Client: The target is the MoaD/ThiS family protein from Thermanaerosceptrum fracticalcis.

Target sequence: MGEVREVEVLIEFFPPYRESSGLNVKRVMIDGNATTIEDLLQVLLTDVQSLHKHILLQYPWQQQILIIKNNSPVKEGEIIKDKDHLFFLPPLIGG

Starting binder: ELSLEELLEKVARQYVEQYRGDFEERVEEARKRVKENPGKSPPGLFYRFLLEAYEEKLKRLKQ

A model of the two together, with the target as the first chain:
Amino acid sequence: MGEVREVEVLIEFFPPYRESSGLNVKRVMIDGNATTIEDLLQVLLTDVQSLHKHILLQYPWQQQILIIKNNSPVKEGEIIKDKDHLFFLPPLIGG
Amino acid sequence: ELSLEELLEKVARQYVEQYRGDFEERVEEARKRVKENPGKSPPGLFYRFLLEAYEEKLKRLKQ
Repeated sequence: MGEVREVEVLIEFFPPYRESSGLNVKRVMIDGNATTIEDLLQVLLTDVQSLHKHILLQYPWQQQILIIKNNSPVKEGEIIKDKDHLFFLPPLIGG
Repeated sequence: ELSLEELLEKVARQYVEQYRGDFEERVEEARKRVKENPGKSPPGLFYRFLLEAYEEKLKRLKQ
């Protein structure tokens, strides 16, 4: 069986990402062999450079973004699947 | 720990406390998003909490 070469992800932006990107939603294509949240963010930030104001790739994304999939926060190690719909929200600071 | 609803409320309120921009524009936008997202979806819950938080903060700043 051949490997999937591309995975399509729909990202829906909430404040502050919505304002800084100027987008409500963005469809992002990632390599089917590189399907972590970190891989997604590398592609996204290349496509939408204004998001560098909020997302710094040298730091863990978990400290910078709350990402919701299927009504639940995504966890470390989440594998993105084709047609996933992700919601980007501001992070929760502190406990 | 926190339910999804509790999490979204905390995130929305925390964001608004740090916000320093044009509150009237944000209130209008939040009202629009609430109308577009009826029910208890993540967008619906978030924007309802956001709207409530913006309205409360705007009231404090005007008094």

Consultant: Every structure and binding outcome here comes from prediction, not measurement.

Client: What's the likely effect of mutating the binder's leucine 4 to histidine, glutamine 18 to arginine and tyrosine 47 to tryptophan?

Consultant: A predicted loss in binding, so the starting design remains the incumbent. His4 hydrogen-bonds to the target's Asn71 backbone but gives up Leu4's hydrophobic contact with target Ile68. The new arginine rests against target Ile93, and Trp47 reaches target Arg18. This mutant alone can't assign blame.

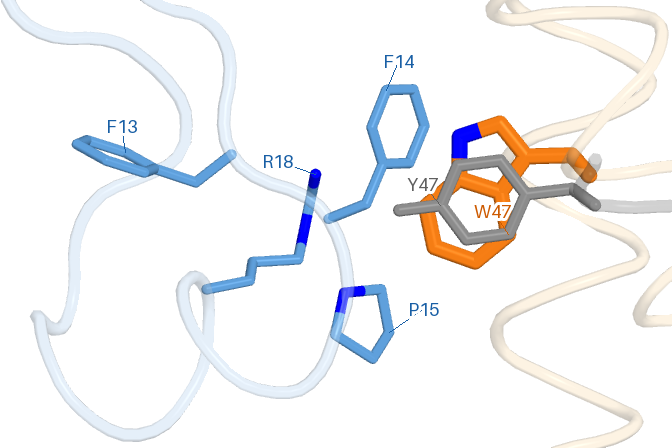
Tyrosine 47 to tryptophan near target Phe14, Pro15 and Arg18, with the old side chain gray, the new orange and target residues blue. Here and below, any dashes link polar atoms that lie close in one sampled model; some don't hold up in repeat predictions, and the text doesn't count them.

Client: Consider tyrosine 47 to tryptophan alone. Does it raise, lower or preserve binding?

Consultant: It is predicted to raise it, making this the incumbent. On the binder's third helix, Trp47 keeps tyrosine's contacts with target Phe14 and Pro15 and adds Arg18, while binder Leu50 meets target Pro15. The larger ring probably covers this patch better, and the previous loss points to the other mutations.

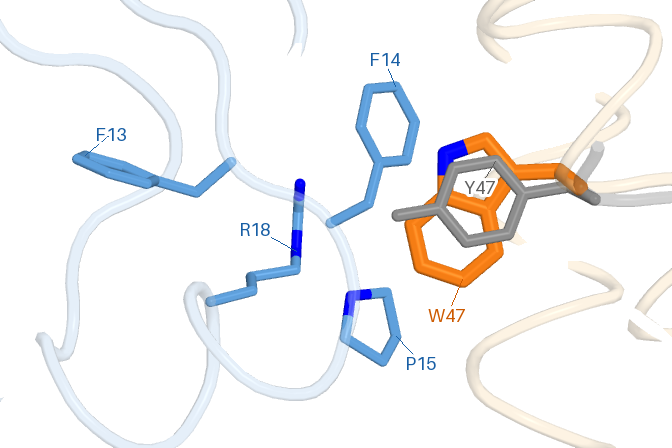
Tyrosine 47 to tryptophan beside target Phe14, Pro15 and Arg18.

Client: How would you characterise the impact of lysine 10 to glutamine, phenylalanine 46 to tyrosine and leucine 50 to arginine on the bound state?

Consultant: It is greatly destabilised in the model. Phe46 lay against target Phe14, Leu89 and Pro90; tyrosine keeps only Phe14. Gln10 and Arg50 merely graze target Leu92 and Pro15, their predecessors' respective partners. Added polarity plausibly suits these greasy surfaces poorly.

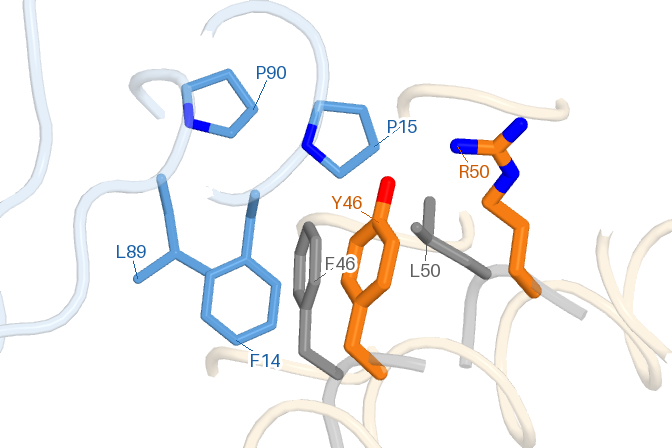
Phenylalanine 46 to tyrosine and leucine 50 to arginine, with target Phe14, Pro15, Leu89 and Pro90.

Client: What's the likely effect of tyrosine 15 to leucine?

Consultant: Binding is predicted to weaken. From the binder's first helix, Tyr15 spans target Pro15, Pro16 and Pro90, whereas leucine reaches only Pro15. Aromatic rings stack well against prolines, which may be the advantage lost.

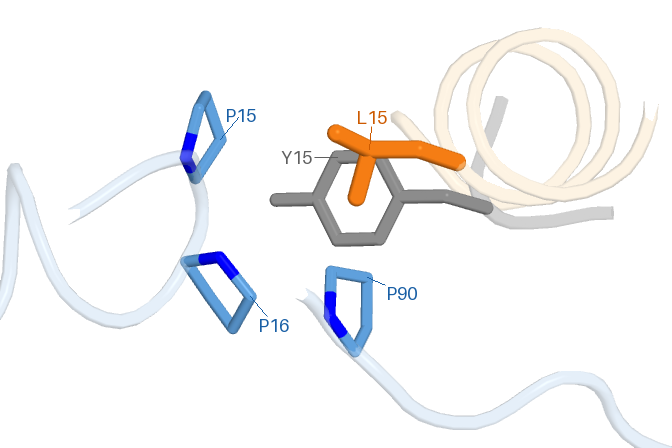
Tyrosine 15 to leucine among target Pro15, Pro16 and Pro90.

Client: Consider tyrosine 15 to arginine, proline 43 to leucine and leucine 50 to aspartate. Where does binding go?

Consultant: Sharply down, by prediction. No reliable bound arrangement emerges, so the new contacts are unknown. Charges replace residues that covered target prolines, and Pro43's fit against target Phe14 and Phe87 may also suffer.

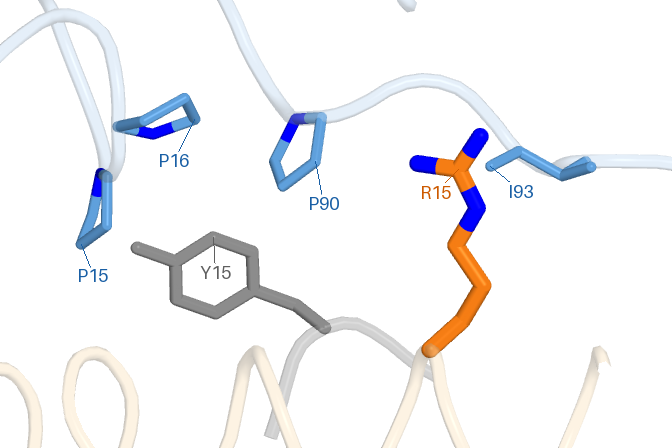
Tyrosine 15 to arginine, overlaid on the earlier design's pose, with target Pro15, Pro16, Pro90 and Ile93.

Client: How does proline 42 to valine affect the bound state?

Consultant: The model has it stabilised, and this becomes the incumbent. Valine keeps proline's contact with target Phe87 and drops Asn71, while binder Leu7 gains target Pro73. A branched hydrophobe may suit that ring, though the contacts don't fully explain the gain.

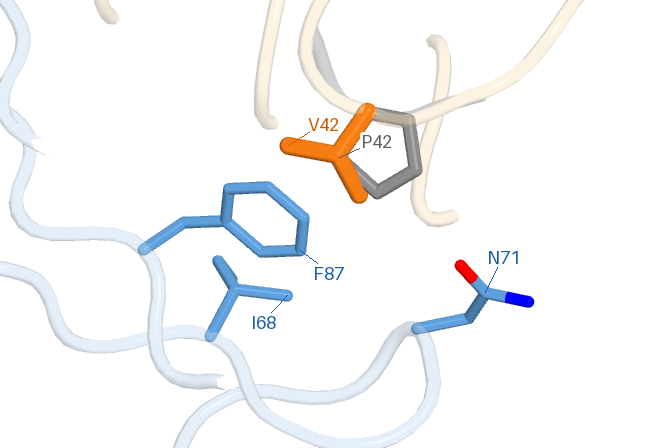
Proline 42 to valine near target Ile68, Asn71 and Phe87.

Client: What should I expect from glutamine 18 to glycine?

Consultant: No real change is predicted, so the incumbent stays. Binder Gln18 only brushed target Ile93, and glycine makes no lasting contact, so there was apparently little to lose.

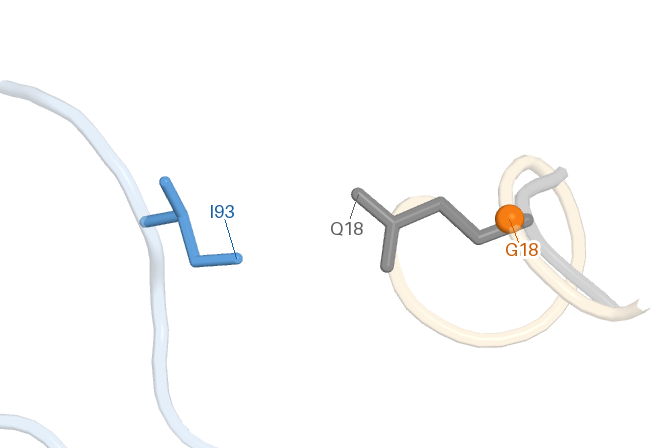
Glutamine 18 to glycine near target Ile93.

Client: Consider arginine 33 to glutamine, valine 42 to arginine and proline 43 to isoleucine. Is binding raised, lowered or preserved?

Consultant: Greatly lowered, in the prediction. Gln33 loses arginine's hydrogen bond to target Asn24. Arg42 still touches target Phe87, but Ile43 trades that ring for target Arg18, and binder Glu29's salt bridge to Arg18 breaks. The binder seems to shift, with no single mutation clearly responsible.

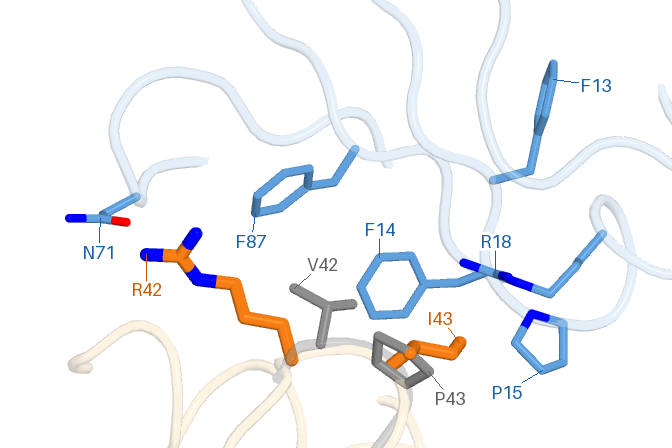
Proline 43 to isoleucine and valine 42 to arginine, with the old binder overlaid on the new pose, near target Phe14, Arg18 and Phe87.

Client: How would you characterise the bound state with glutamine 14 to asparagine?

Consultant: Essentially unaltered in the model, so it isn't kept. Gln14 hydrogen-bonds to the backbone of target Pro91 and Ile93 and leans on Leu92 and Ile93. The shorter asparagine keeps only the Ile93 packing, but binder Leu8 gains target Leu89, perhaps compensating.

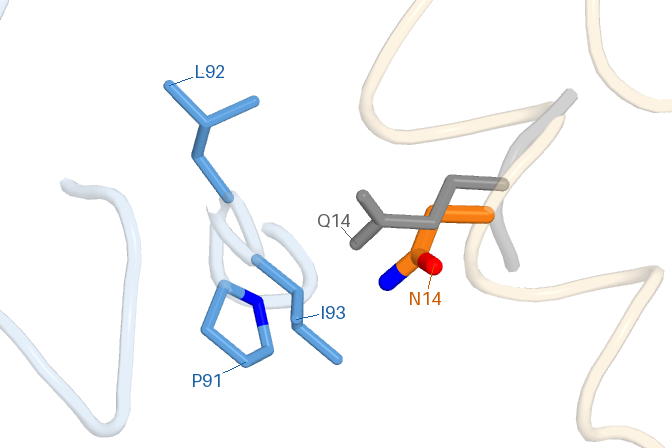
Glutamine 14 to asparagine beside target Pro91, Leu92 and Ile93.

Client: What's the likely effect of leucine 4 to tyrosine?

Consultant: A loss in binding is expected. Tyrosine touches target Ile68 and Asn71 just as leucine did, but binder Leu7 loses target Pro73. Taken with the histidine mutant, this suggests rings fit less well here than leucine.

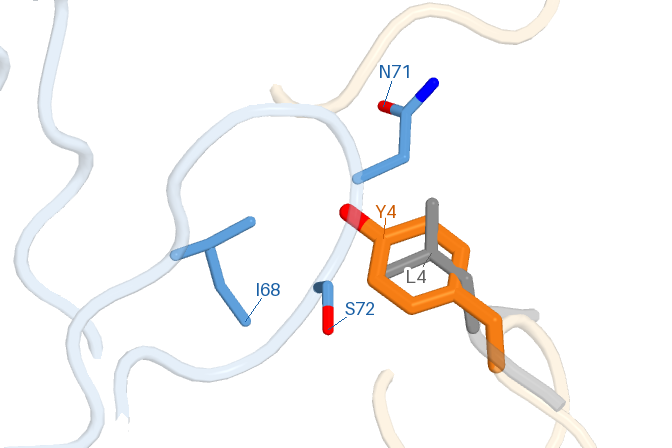
Leucine 4 to tyrosine near target Ile68, Asn71 and Ser72.

Client: Consider tyrosine 15 to glutamate, valine 42 to alanine and phenylalanine 46 to tyrosine. What happens to binding?

Consultant: It is predicted to fall steeply. Glu15 keeps only target Pro15, Ala42 swaps target Phe87 for Asn71, including a backbone hydrogen bond, and Tyr46 loses target Pro90. Both aromatic contacts with Pro90 thus vanish, one plausible cause among several.

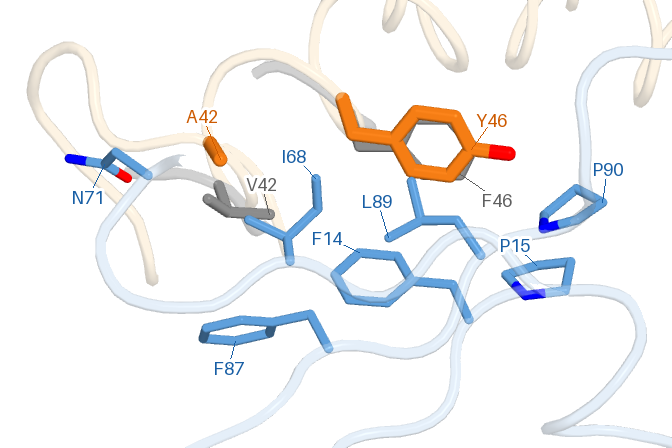
Phenylalanine 46 to tyrosine and valine 42 to alanine, with target Phe14, Asn71, Phe87, Leu89 and Pro90.

Client: What do leucine 8 to arginine, lysine 10 to arginine and glutamate 29 to methionine do to the bound state?

Consultant: They are expected to destabilise it severely, and the model finds no trustworthy placement. Arg8 could bring charge near the target's hydrophobic Leu89, Arg10 replaces a lysine lying against target Leu92, and methionine cannot form a salt bridge with target Arg18. Their effects can't be separated.

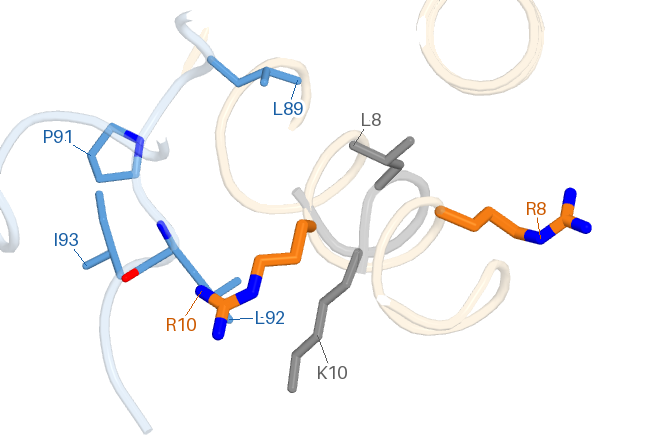
Lysine 10 to arginine and leucine 8 to arginine, overlaid on the earlier design's pose, near target Leu89 and Leu92.

Client: What's the likely effect of glutamate 29 to aspartate?

Consultant: Little change is predicted, and the incumbent stands. On the binder's second helix, either acid pairs with target Arg18 while sitting near the like-charged target Glu19, so the electrostatic balance probably holds.

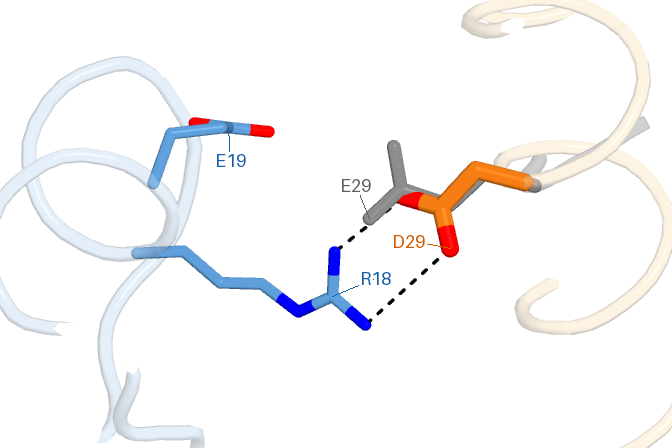
Glutamate 29 to aspartate beside target Arg18 and Glu19.

Client: Consider valine 11 to serine, glutamine 14 to asparagine and leucine 58 to tyrosine. Do they raise, lower or preserve binding?

Consultant: They raise predicted binding, and all three enter the incumbent. Ser11 exchanges valine's packing against target Pro90 and Leu92 for a hydrogen bond to the Pro90 backbone. Asn14 now bonds to the backbone of target Pro91 and Gly94. Position 58 has no lasting target contact either way, and binder Glu29 loses its salt bridge. Asparagine alone was neutral, so the short polar residues may cooperate along the target's tail, though Tyr58 could act indirectly.

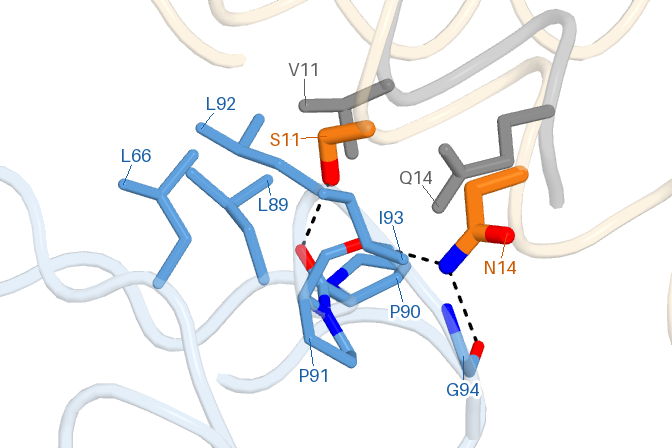
Glutamine 14 to asparagine and valine 11 to serine along target Pro90, Pro91, Leu92, Ile93 and Gly94.

Client: How would you characterise the impact of leucine 8 to phenylalanine, lysine 10 to methionine and proline 43 to valine?

Consultant: The modelled bound state is destabilised. Phe8 and Met10 retain target Leu89 and Leu92 respectively, while Val43 keeps target Phe14 but exchanges Phe87 for Glu12. Losing Phe87 echoes the isoleucine mutant, though proline's role is never isolated.

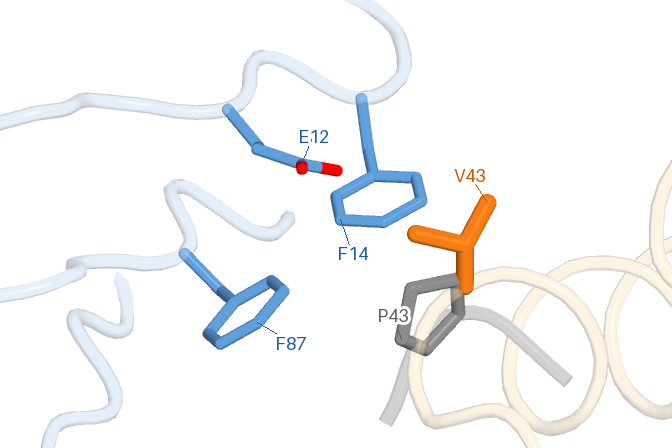
Proline 43 to valine near target Glu12, Phe14 and Phe87.

Client: What's the likely effect of glutamate 28 to alanine?

Consultant: No real change in predicted binding, so it isn't adopted. Neither side chain on the second helix steadily touches the target.

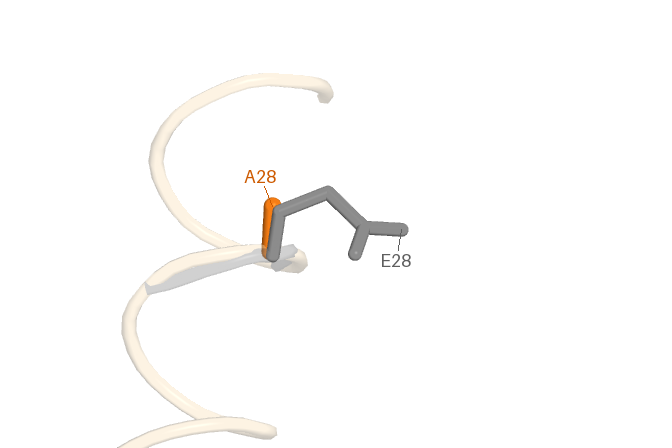
Glutamate 28 to alanine, with no target residue close enough to draw.

Client: Consider leucine 4 to proline, leucine 7 to asparagine and leucine 8 to threonine. How does binding respond?

Consultant: It drops heavily in the prediction. Pro4 loses target Ile68, Asn7 only skims target Pro73 and Leu92, and Thr8 leaves target Leu89. Binder Asn14's backbone hydrogen bonds also disappear, suggesting that these leucines together hold the first helix in place.

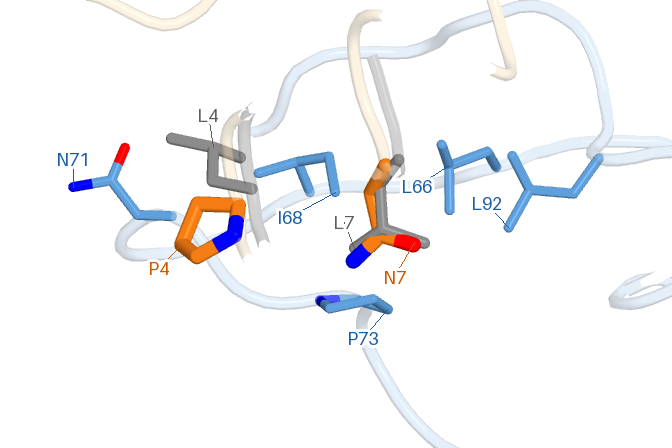
Leucine 7 to asparagine and leucine 4 to proline near target Ile68, Asn71, Pro73 and Leu92.

Client: Which design comes out best?

Consultant: The incumbent carrying Ser11, Asn14, Val42, Trp47 and Tyr58. Its interface is confidently modelled, and its predicted binding is far better than the starting design's.

Final binder: ELSLEELLEKSARNYVEQYRGDFEERVEEARKRVKENPGKSVPGLFWRFLLEAYEEKYKRLKQ

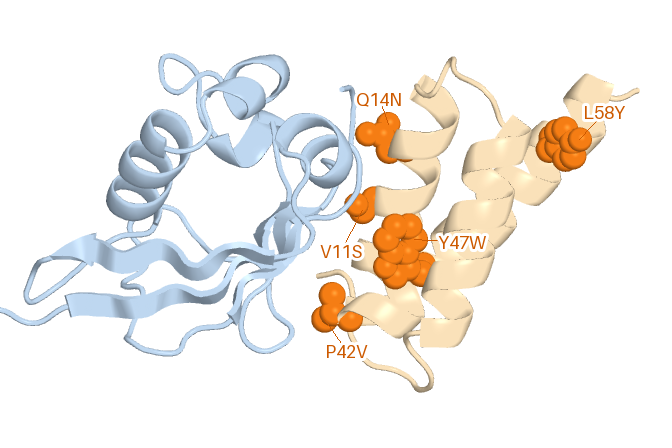
The final complex, with the target pale blue, the binder pale orange and side chains that differ from the start as orange spheres.

Client: What does this target want from a binder?

Consultant: The predictions favor aromatic cover for its Phe14 and nearby prolines, supplied by binder Tyr15, Phe46 and Trp47. They favor compact hydrophobes, binder Val42 and Pro43, against target Phe87, and leucines at binder positions 4, 7 and 8 against target Ile68, Pro73 and Leu89. Short hydrogen-bonding side chains at binder positions 11 and 14 suit the backbone of the target's tail, though their benefit appears only in combination. Binder positions 18 and 28 tolerate trimming, and the salt bridge from position 29 appears dispensable.

The predictions argue against a ring at binder position 4 or leucine at 15. Less certainly, since these mutations came in groups, avoid replacing Pro43, adding a hydroxyl to Phe46, or putting charge at binder positions 8, 15, 42 or 50.